# Substitutions at a nanobody interface with AGAP012900-PA

A valine on one strand of the target, AGAP012900-PA, lies against both a phenylalanine and a tryptophan of the starting nanobody, within a site that mixes nonpolar side chains and accessible backbone. All structures and effects on binding described here are computed predictions, not measurements.

Target sequence: MEDEYGGYFGQDGYCHVQNMTLYAPITGWVNVTSGDPDAFKLALFKHGPLSIAIDAGHKSFSFYSNGVYYEPECKNKLDELDHAVLAVGYGQLNGEDYWLIKNSWSNYWGNDGYALMAVKDNNCGLTTDATYVLM

Starting nanobody: QVQLVESGGGVVQPGRSLRLSCAASGFTYEPFWMGWYRQAPGKQRELVASITDVVDVTNYADSVKGRFTISRDNSKNTMYLQMNSLKPEDTAVYYCAKYALSRSGEPEYYWGQGTQVTVSS

Computed backbone of the complex, before any changes:
């Protein structure tokens, strides 16, 4: 959060948008321990989908279609991440652990808008800046 | 307007089964993730089981794995939680939840009112 206390913070604006109609009220957020895949998995289990940031700046990601995505050139430091997605599950494919993410680009991207992204090496920064919302 | 209505809770003895249902209506956009949460007295709400809409990836809390099964019936717009071999520690209010994306790609979060499950001898 780059501006937690701006004098004009726009409290009504944020609350208004997040409290529309049948939404549960959102009262804040909690960071998951950075770079810790076990903490990430526990948070996903306890709290549901996690908001994450990733390095999506590689053509391999743009052309992803199937399998477990791993990009050797991916960055994973907070200031190197450029795209927000949701982590919605985890699993294993052919012995390789993955996070299941839902991307907002299009259901024609990836596998119906989903991608399996490698757990190892915090590839593309999936666990660097994960958060969940407080109800 | 979106509604999620849970049903199927009750008071049962340990070792028995219950099936919870979550009937959904009024979604403009199809949910991409669905789950069951529970909240025991004095505890934080925790996710128990989840399922995704297209790829059907399921996840379970370790405390319920092998005993609970999440499923859905698209013809009835209903999600289920089959709870077998119930234990006193499963006592909680159970909530269904669904996450959808708006047209702008923002997540929209919906919860039901909850249904009580009490497991006691």
């Amino acid at each position: 959060m780059e501006d937690e206390y701006g004098g004009y913070f726009g409290q009504d604006g944020y609350c208004h948008v997040q409290n529309m109609t049948l939404y549960a009220p959102i009262t804040g957020w909690v960071n998951v321990t950075s770079g810790d895949p076990d903490a990430f998995k526990l948070a996903l289990f306890k709290h549901g989908p996690l908001s994450i940031a990733i390095d999506a700046g590689h053509k391999s990601f743009s052309f992803y279609s199937n399998g477990v995505y791993y990009e050797p050139e991916c960055k994973n430091k907070l200031d190197e991440l450029d795209h927000a997605v949701l982590a919605v599950g985890y699993g294993q494919l052919n012995g390789e652990d993955y996070w299941l993410i839902k991307n907002s680009w299009s259901n024609y991207w990836g596998n119906d808008g989903y991608a399996l992204m490698a757990v190892k090496d915090n590839n593309c920064g999936l666990t660097t800046d994960a958060t969940y919302v407080l109800m | 307007q979106v509604q999620l209505v849970e049903s199927g809770g009750g008071v049962v003895q340990p070792g028995r089964s219950l099936r919870l249902s979550c009937a959904a209506s009024g979604f403009t956009y199809e949910p991409f993730w669905m789950g069951w949460y529970r909240q025991a007295p004095g505890k934080q709400r925790e996710l128990v089981a989840s399922i995704t809409d297209v790829v059907d990836v399921t996840n379970y809390a370790d405390s319920v794995k092998g005993r609970f099964t999440i499923s859905r019936d698209n013809s009835k717009n209903t999600m289920y939680l089959q709870m077998n071999s119930l234990k006193p520690e499963d006592t909680a209010v159970y909530y269904c939840a669904k996450y959808a994306l708006s047209r702008s790609g923002e997540p929209e979060y919906y919860w039901g009112q909850g249904t009580q499950v009490t497991v006691s001898s």

Residues are numbered sequentially along each chain, not by an antibody scheme. Each variant is made from the running best, initially the starting nanobody.

## CDR contacts around target Val88

W33S shrinks the binder's CDR1 residue Trp33, which rests against target Gly48, Pro49 and Val88 and hydrogen-bonds to the Val88 backbone. With W33S, the binder is expected to bind less tightly. No reliable pose emerges, plausibly because serine cannot cover the surface that the indole ring occupies.

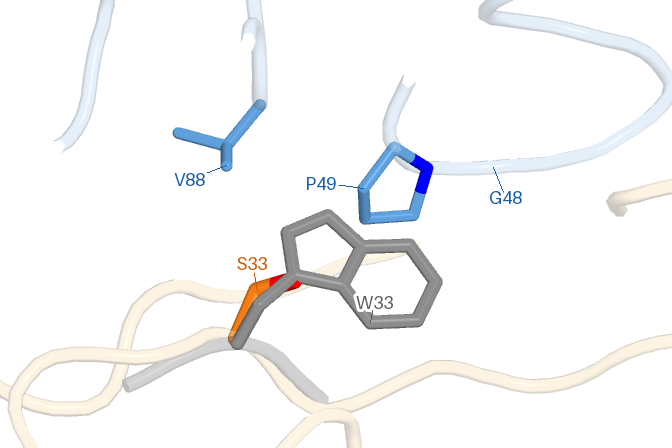
W33S beside target Gly48, Pro49 and Val88, with the old side chain gray, the new one orange and target residues blue. Dashes in these pictures mark polar contacts in a single prediction; the description keeps to bonds found in a majority of the models.

T52R replaces the binder's CDR2 residue Thr52, which lies against target Tyr114. The predicted verdict is a loss. The variant cannot be placed with confidence, but a long, charged arginine may be hard to accommodate in this largely nonpolar area.

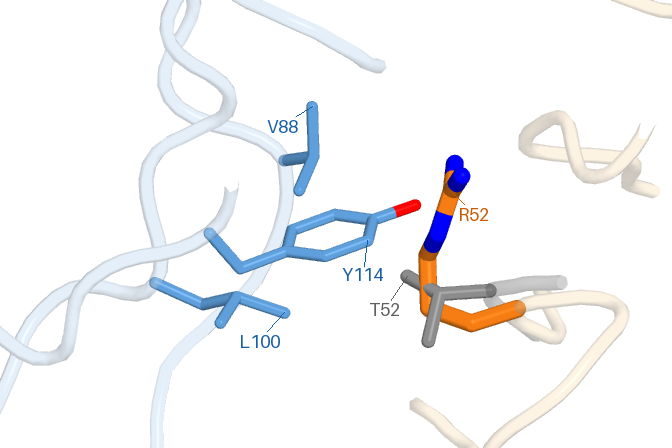
T52R with target Val88, Leu100 and Tyr114.

Y99F+L101V alters CDR3, where binder Tyr99 contacts target Pro49 and binder Leu101 contacts target Lys102. Against the running best, the computed outcome is a loss. The pose is uncertain, and the missing hydroxyl, the shorter aliphatic side chain or both could be responsible.

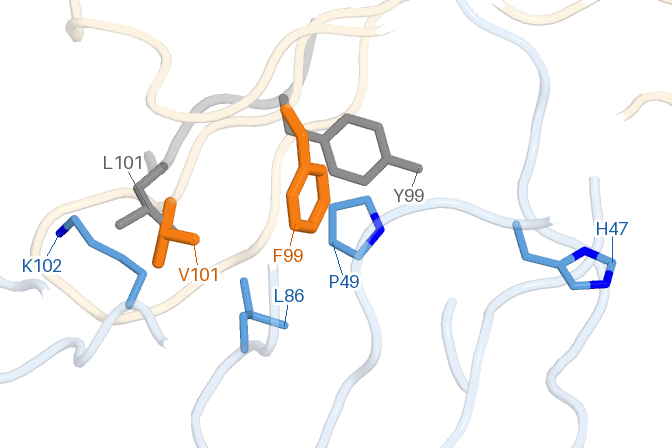
Y99F+L101V with target His47, Pro49, Leu86 and Lys102.

V57P puts proline in place of the binder's CDR2 residue Val57, which sits against target Leu100. The variant is predicted to bind less avidly than the running best. Its contacts are unresolved, though proline removes a backbone NH and may distort the loop.

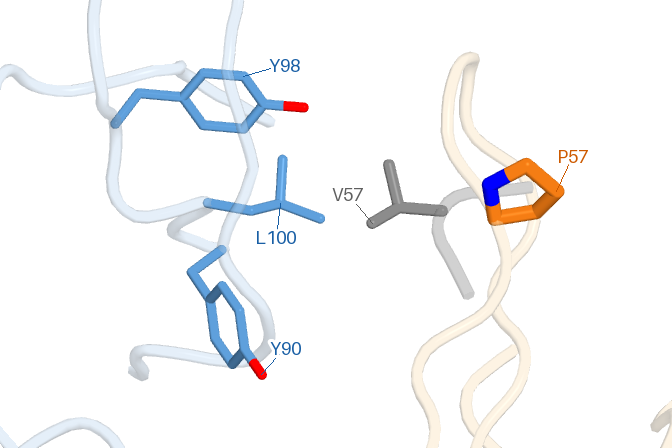
V57P near target Tyr90, Tyr98 and Leu100.

W33Y offers a different aromatic ring where binder Trp33 covers target Gly48, Pro49 and Val88. With W33Y, weaker binding is expected. There is no dependable pose, but the result suggests that aromatic character alone cannot replace the size and shape of the indole.

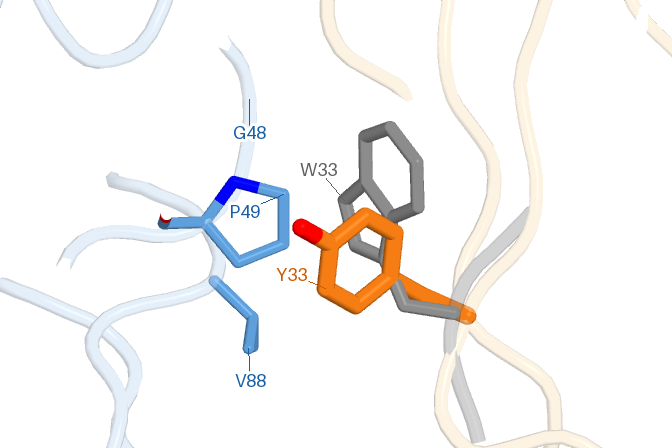
W33Y with target Gly48, Pro49 and Val88.

W33Q+G105D exchanges the same tryptophan for glutamine and adds an acid at binder Gly105, which only grazes target Ser104. The modelled verdict is a loss, and no clear binding geometry results. Removing the indole could suffice as an explanation, although the effect of the aspartate cannot be separated.

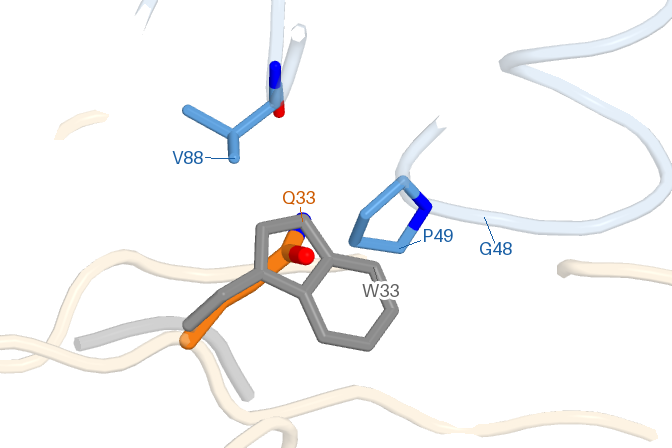
W33Q with target Gly48, Pro49 and Val88.

W33E introduces a carboxylate where binder Trp33 meets target Gly48, Pro49 and Val88. Relative to the running best, the predicted outcome is a loss. Placement is again uncertain; glutamate probably pays a cost for shedding water at this nonpolar patch, and it cannot donate the indole's hydrogen bond.

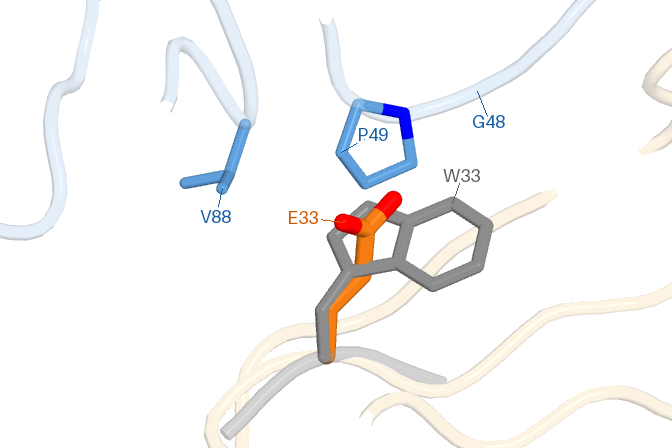
W33E with target Gly48, Pro49 and Val88.

V57K swaps binder Val57, the neighbor of target Leu100, for lysine. This variant is predicted to bind less avidly, so the starting nanobody remains the running best. No trustworthy contacts are available, but a flexible, charged side chain is probably a poorer partner for leucine.

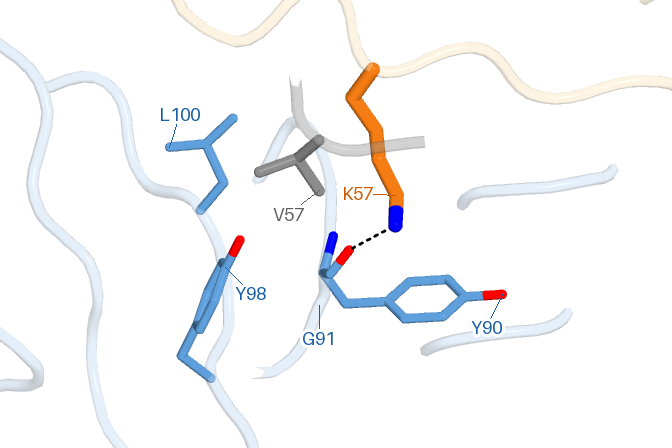
V57K near target Tyr90, Gly91, Tyr98 and Leu100.

## The CDR3 edge near target Tyr23

E108I replaces binder Glu108, which only brushes target Tyr23. With E108I, the binder is expected to bind more tightly, and this variant becomes the running best. Binder Ile108 lies against target Glu4. Elsewhere, binder Leu101 gains contact with target Leu86, while binder Trp33 loses its hydrogen bond to the target backbone. Removing a negative charge near a target glutamate may account for the gain.

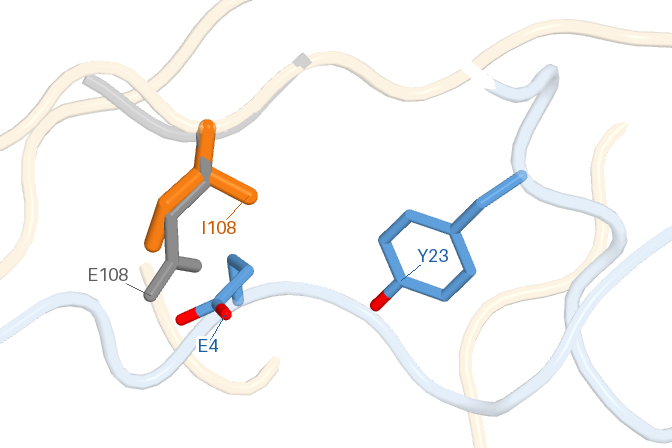
E108I with target Glu4 and Tyr23.

## CDR1 and CDR2 on the target strands

F32D+W33E makes both CDR1 contact residues acidic: binder Phe32 touches target Leu86, Val88 and Lys102, and binder Trp33 touches target Gly48, Pro49 and Val88. The computed verdict is a large loss, with no reliable pose. Adjacent charges are likely poor replacements for rings on this hydrophobic surface, although the share due to F32D is not isolated.

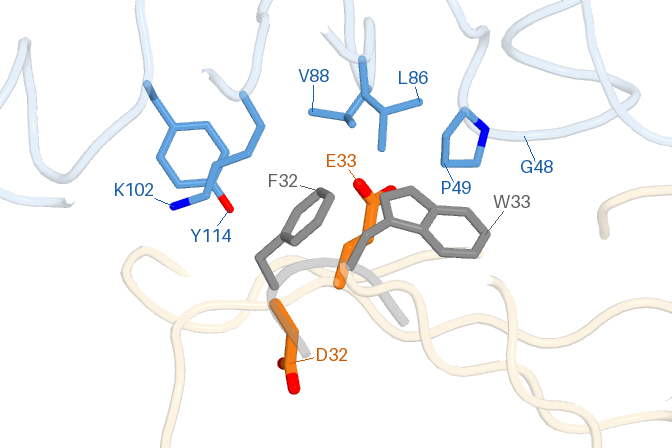
F32D+W33E with target Gly48, Pro49, Leu86, Val88, Lys102 and Tyr114.

V57W+S104V changes binder Val57, now only marginally touching target Leu100, and binder Ser104, which has no consistent target partner. Compared with the running best, the predicted outcome is a gain, and both substitutions are carried forward. Binder Trp57 spans target Val88, Gly89 and Leu100 and hydrogen-bonds to the backbone of target Tyr90. Binder Val55 gains contacts with target Leu100 and Tyr114, whereas binder Val104 merely skims target Ser104. Broader nonpolar coverage is a plausible reason, but neither substitution is tested alone.

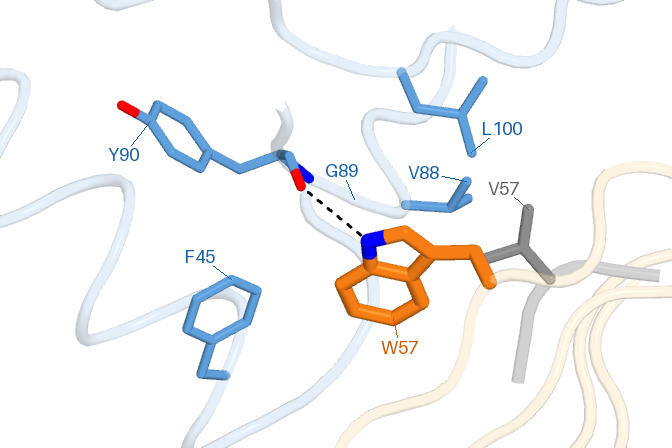
V57W with target Phe45, Val88, Gly89, Tyr90 and Leu100.

T52N places an amide at binder Thr52, which here lightly touches target Val88 and Tyr114. The variant is predicted to bind far less avidly than the running best. Binder Asn52 hydrogen-bonds to the backbone of target Val88, but the pose shifts. Despite new contacts elsewhere, binder Phe32 loses its packing against target Lys102 and Tyr114 and its backbone hydrogen bond to the latter. Taken with T52R, this suggests that compact threonine helps its neighbors seat properly.

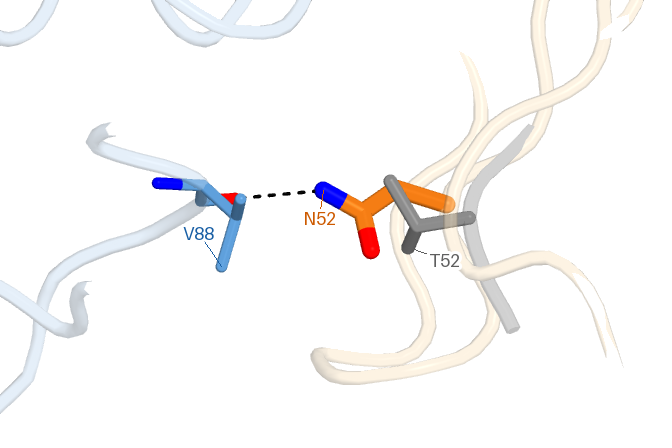
T52N beside target Val88.

N59V+I108M replaces binder Asn59, which contacts target Phe45 and hydrogen-bonds to its backbone, and binder Ile108, now without a stable contact. With this pair, the binder is expected to bind much less tightly. Binder Val59 scarcely reaches target Gly89, and binder Met108 only brushes target Tyr14 and Val17. The pose shifts, adding framework contacts around target His47 but separating binder Val55 from target Leu100 and Tyr114, and binder Trp57 from target Val88. Losing the amide may unseat CDR2, though the methionine could also contribute.

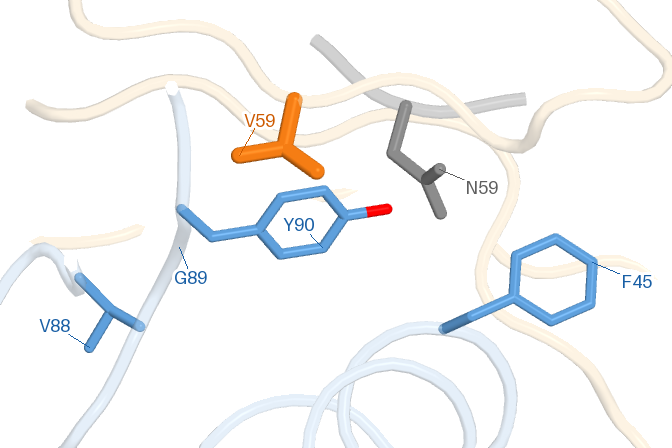
N59V with target Phe45, Val88, Gly89 and Tyr90.

## CDR3 along target Asn19 to Ile26

Y109N substitutes asparagine for binder Tyr109, which leans on target Ile26 and Val133. The predicted verdict is a large loss. No convincing pose is found; a short polar amide presumably cannot replace the ring against these aliphatic side chains.

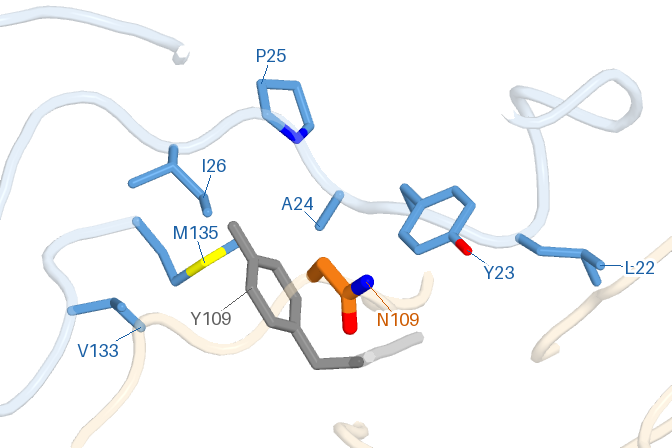
Y109N with target Leu22, Tyr23, Ala24, Pro25, Ile26, Val133 and Met135.

P107Y puts tyrosine at binder Pro107, which makes only glancing contact with target Ser51. Against the running best, the computed outcome is a large gain, and the substitution is kept. Binder Tyr107 nestles against target Met20, Val85, Leu86 and Ser104 and hydrogen-bonds to the backbone of target Lys102 and Ser104. Its own backbone pairs with that of target Asn19 and Thr21.

Binder Trp57 also gains target Tyr98 and Leu116, and binder Tyr99 gains target Met20, while binder Phe32 and Val55 give up some packing. Tyrosine probably helps both by filling space with a ring that can hydrogen-bond and by supplying the backbone NH that proline lacks.

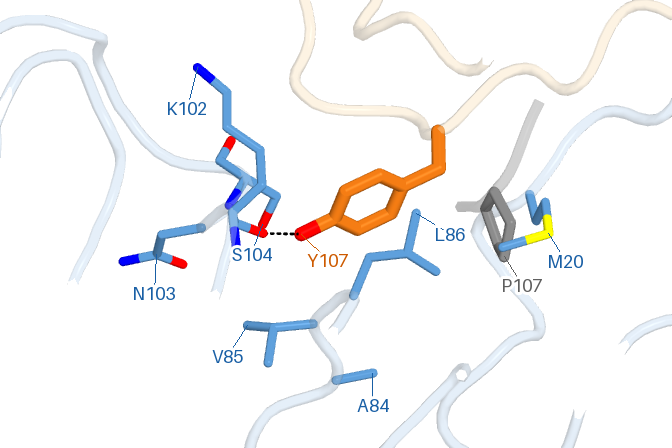
P107Y with target Met20, Ala84, Val85, Leu86, Lys102, Asn103 and Ser104.

## The whole interface

The overall best design is V57W+S104V+P107Y+E108I. It is predicted to bind far better than the starting nanobody, through a confidently modelled interface.

Final sequence: QVQLVESGGGVVQPGRSLRLSCAASGFTYEPFWMGWYRQAPGKQRELVASITDVVDWTNYADSVKGRFTISRDNSKNTMYLQMNSLKPEDTAVYYCAKYALSRVGEYIYYWGQGTQVTVSS

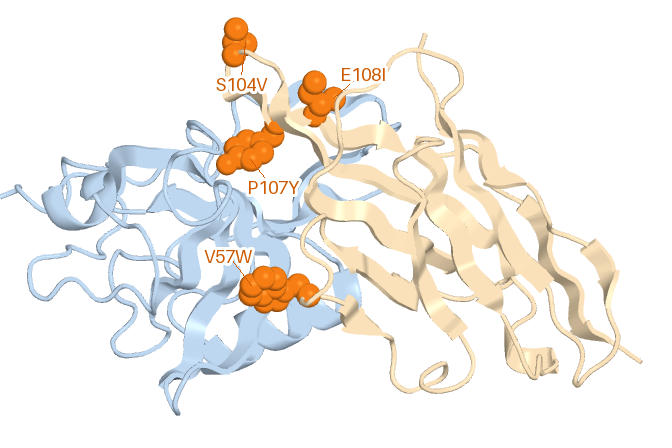
The final complex, with the target pale blue, the binder pale orange and side chains that differ from the start as orange spheres.

The predictions favor large aromatic side chains over the target's nonpolar patches. Binder Phe32 and Trp33 together cover target Pro49, Leu86 and Val88, and binder Trp57, introduced alongside Val104, covers target Tyr98, Leu100 and Leu116. In CDR3, they favor tyrosines at binder positions 107 and 109, whose rings pack against the target while their backbones pair with target Asn19, Thr21 and Tyr23. Binder position 108 fares better as isoleucine than as glutamate.

They also favor keeping the binder's compact Thr52 and, on the weaker evidence of paired substitutions, its Asn59, Tyr99 and Leu101. The binder changes to avoid are smaller or charged replacements for Trp33, proline or lysine at 57, arginine or asparagine at 52, and a short polar residue at 109.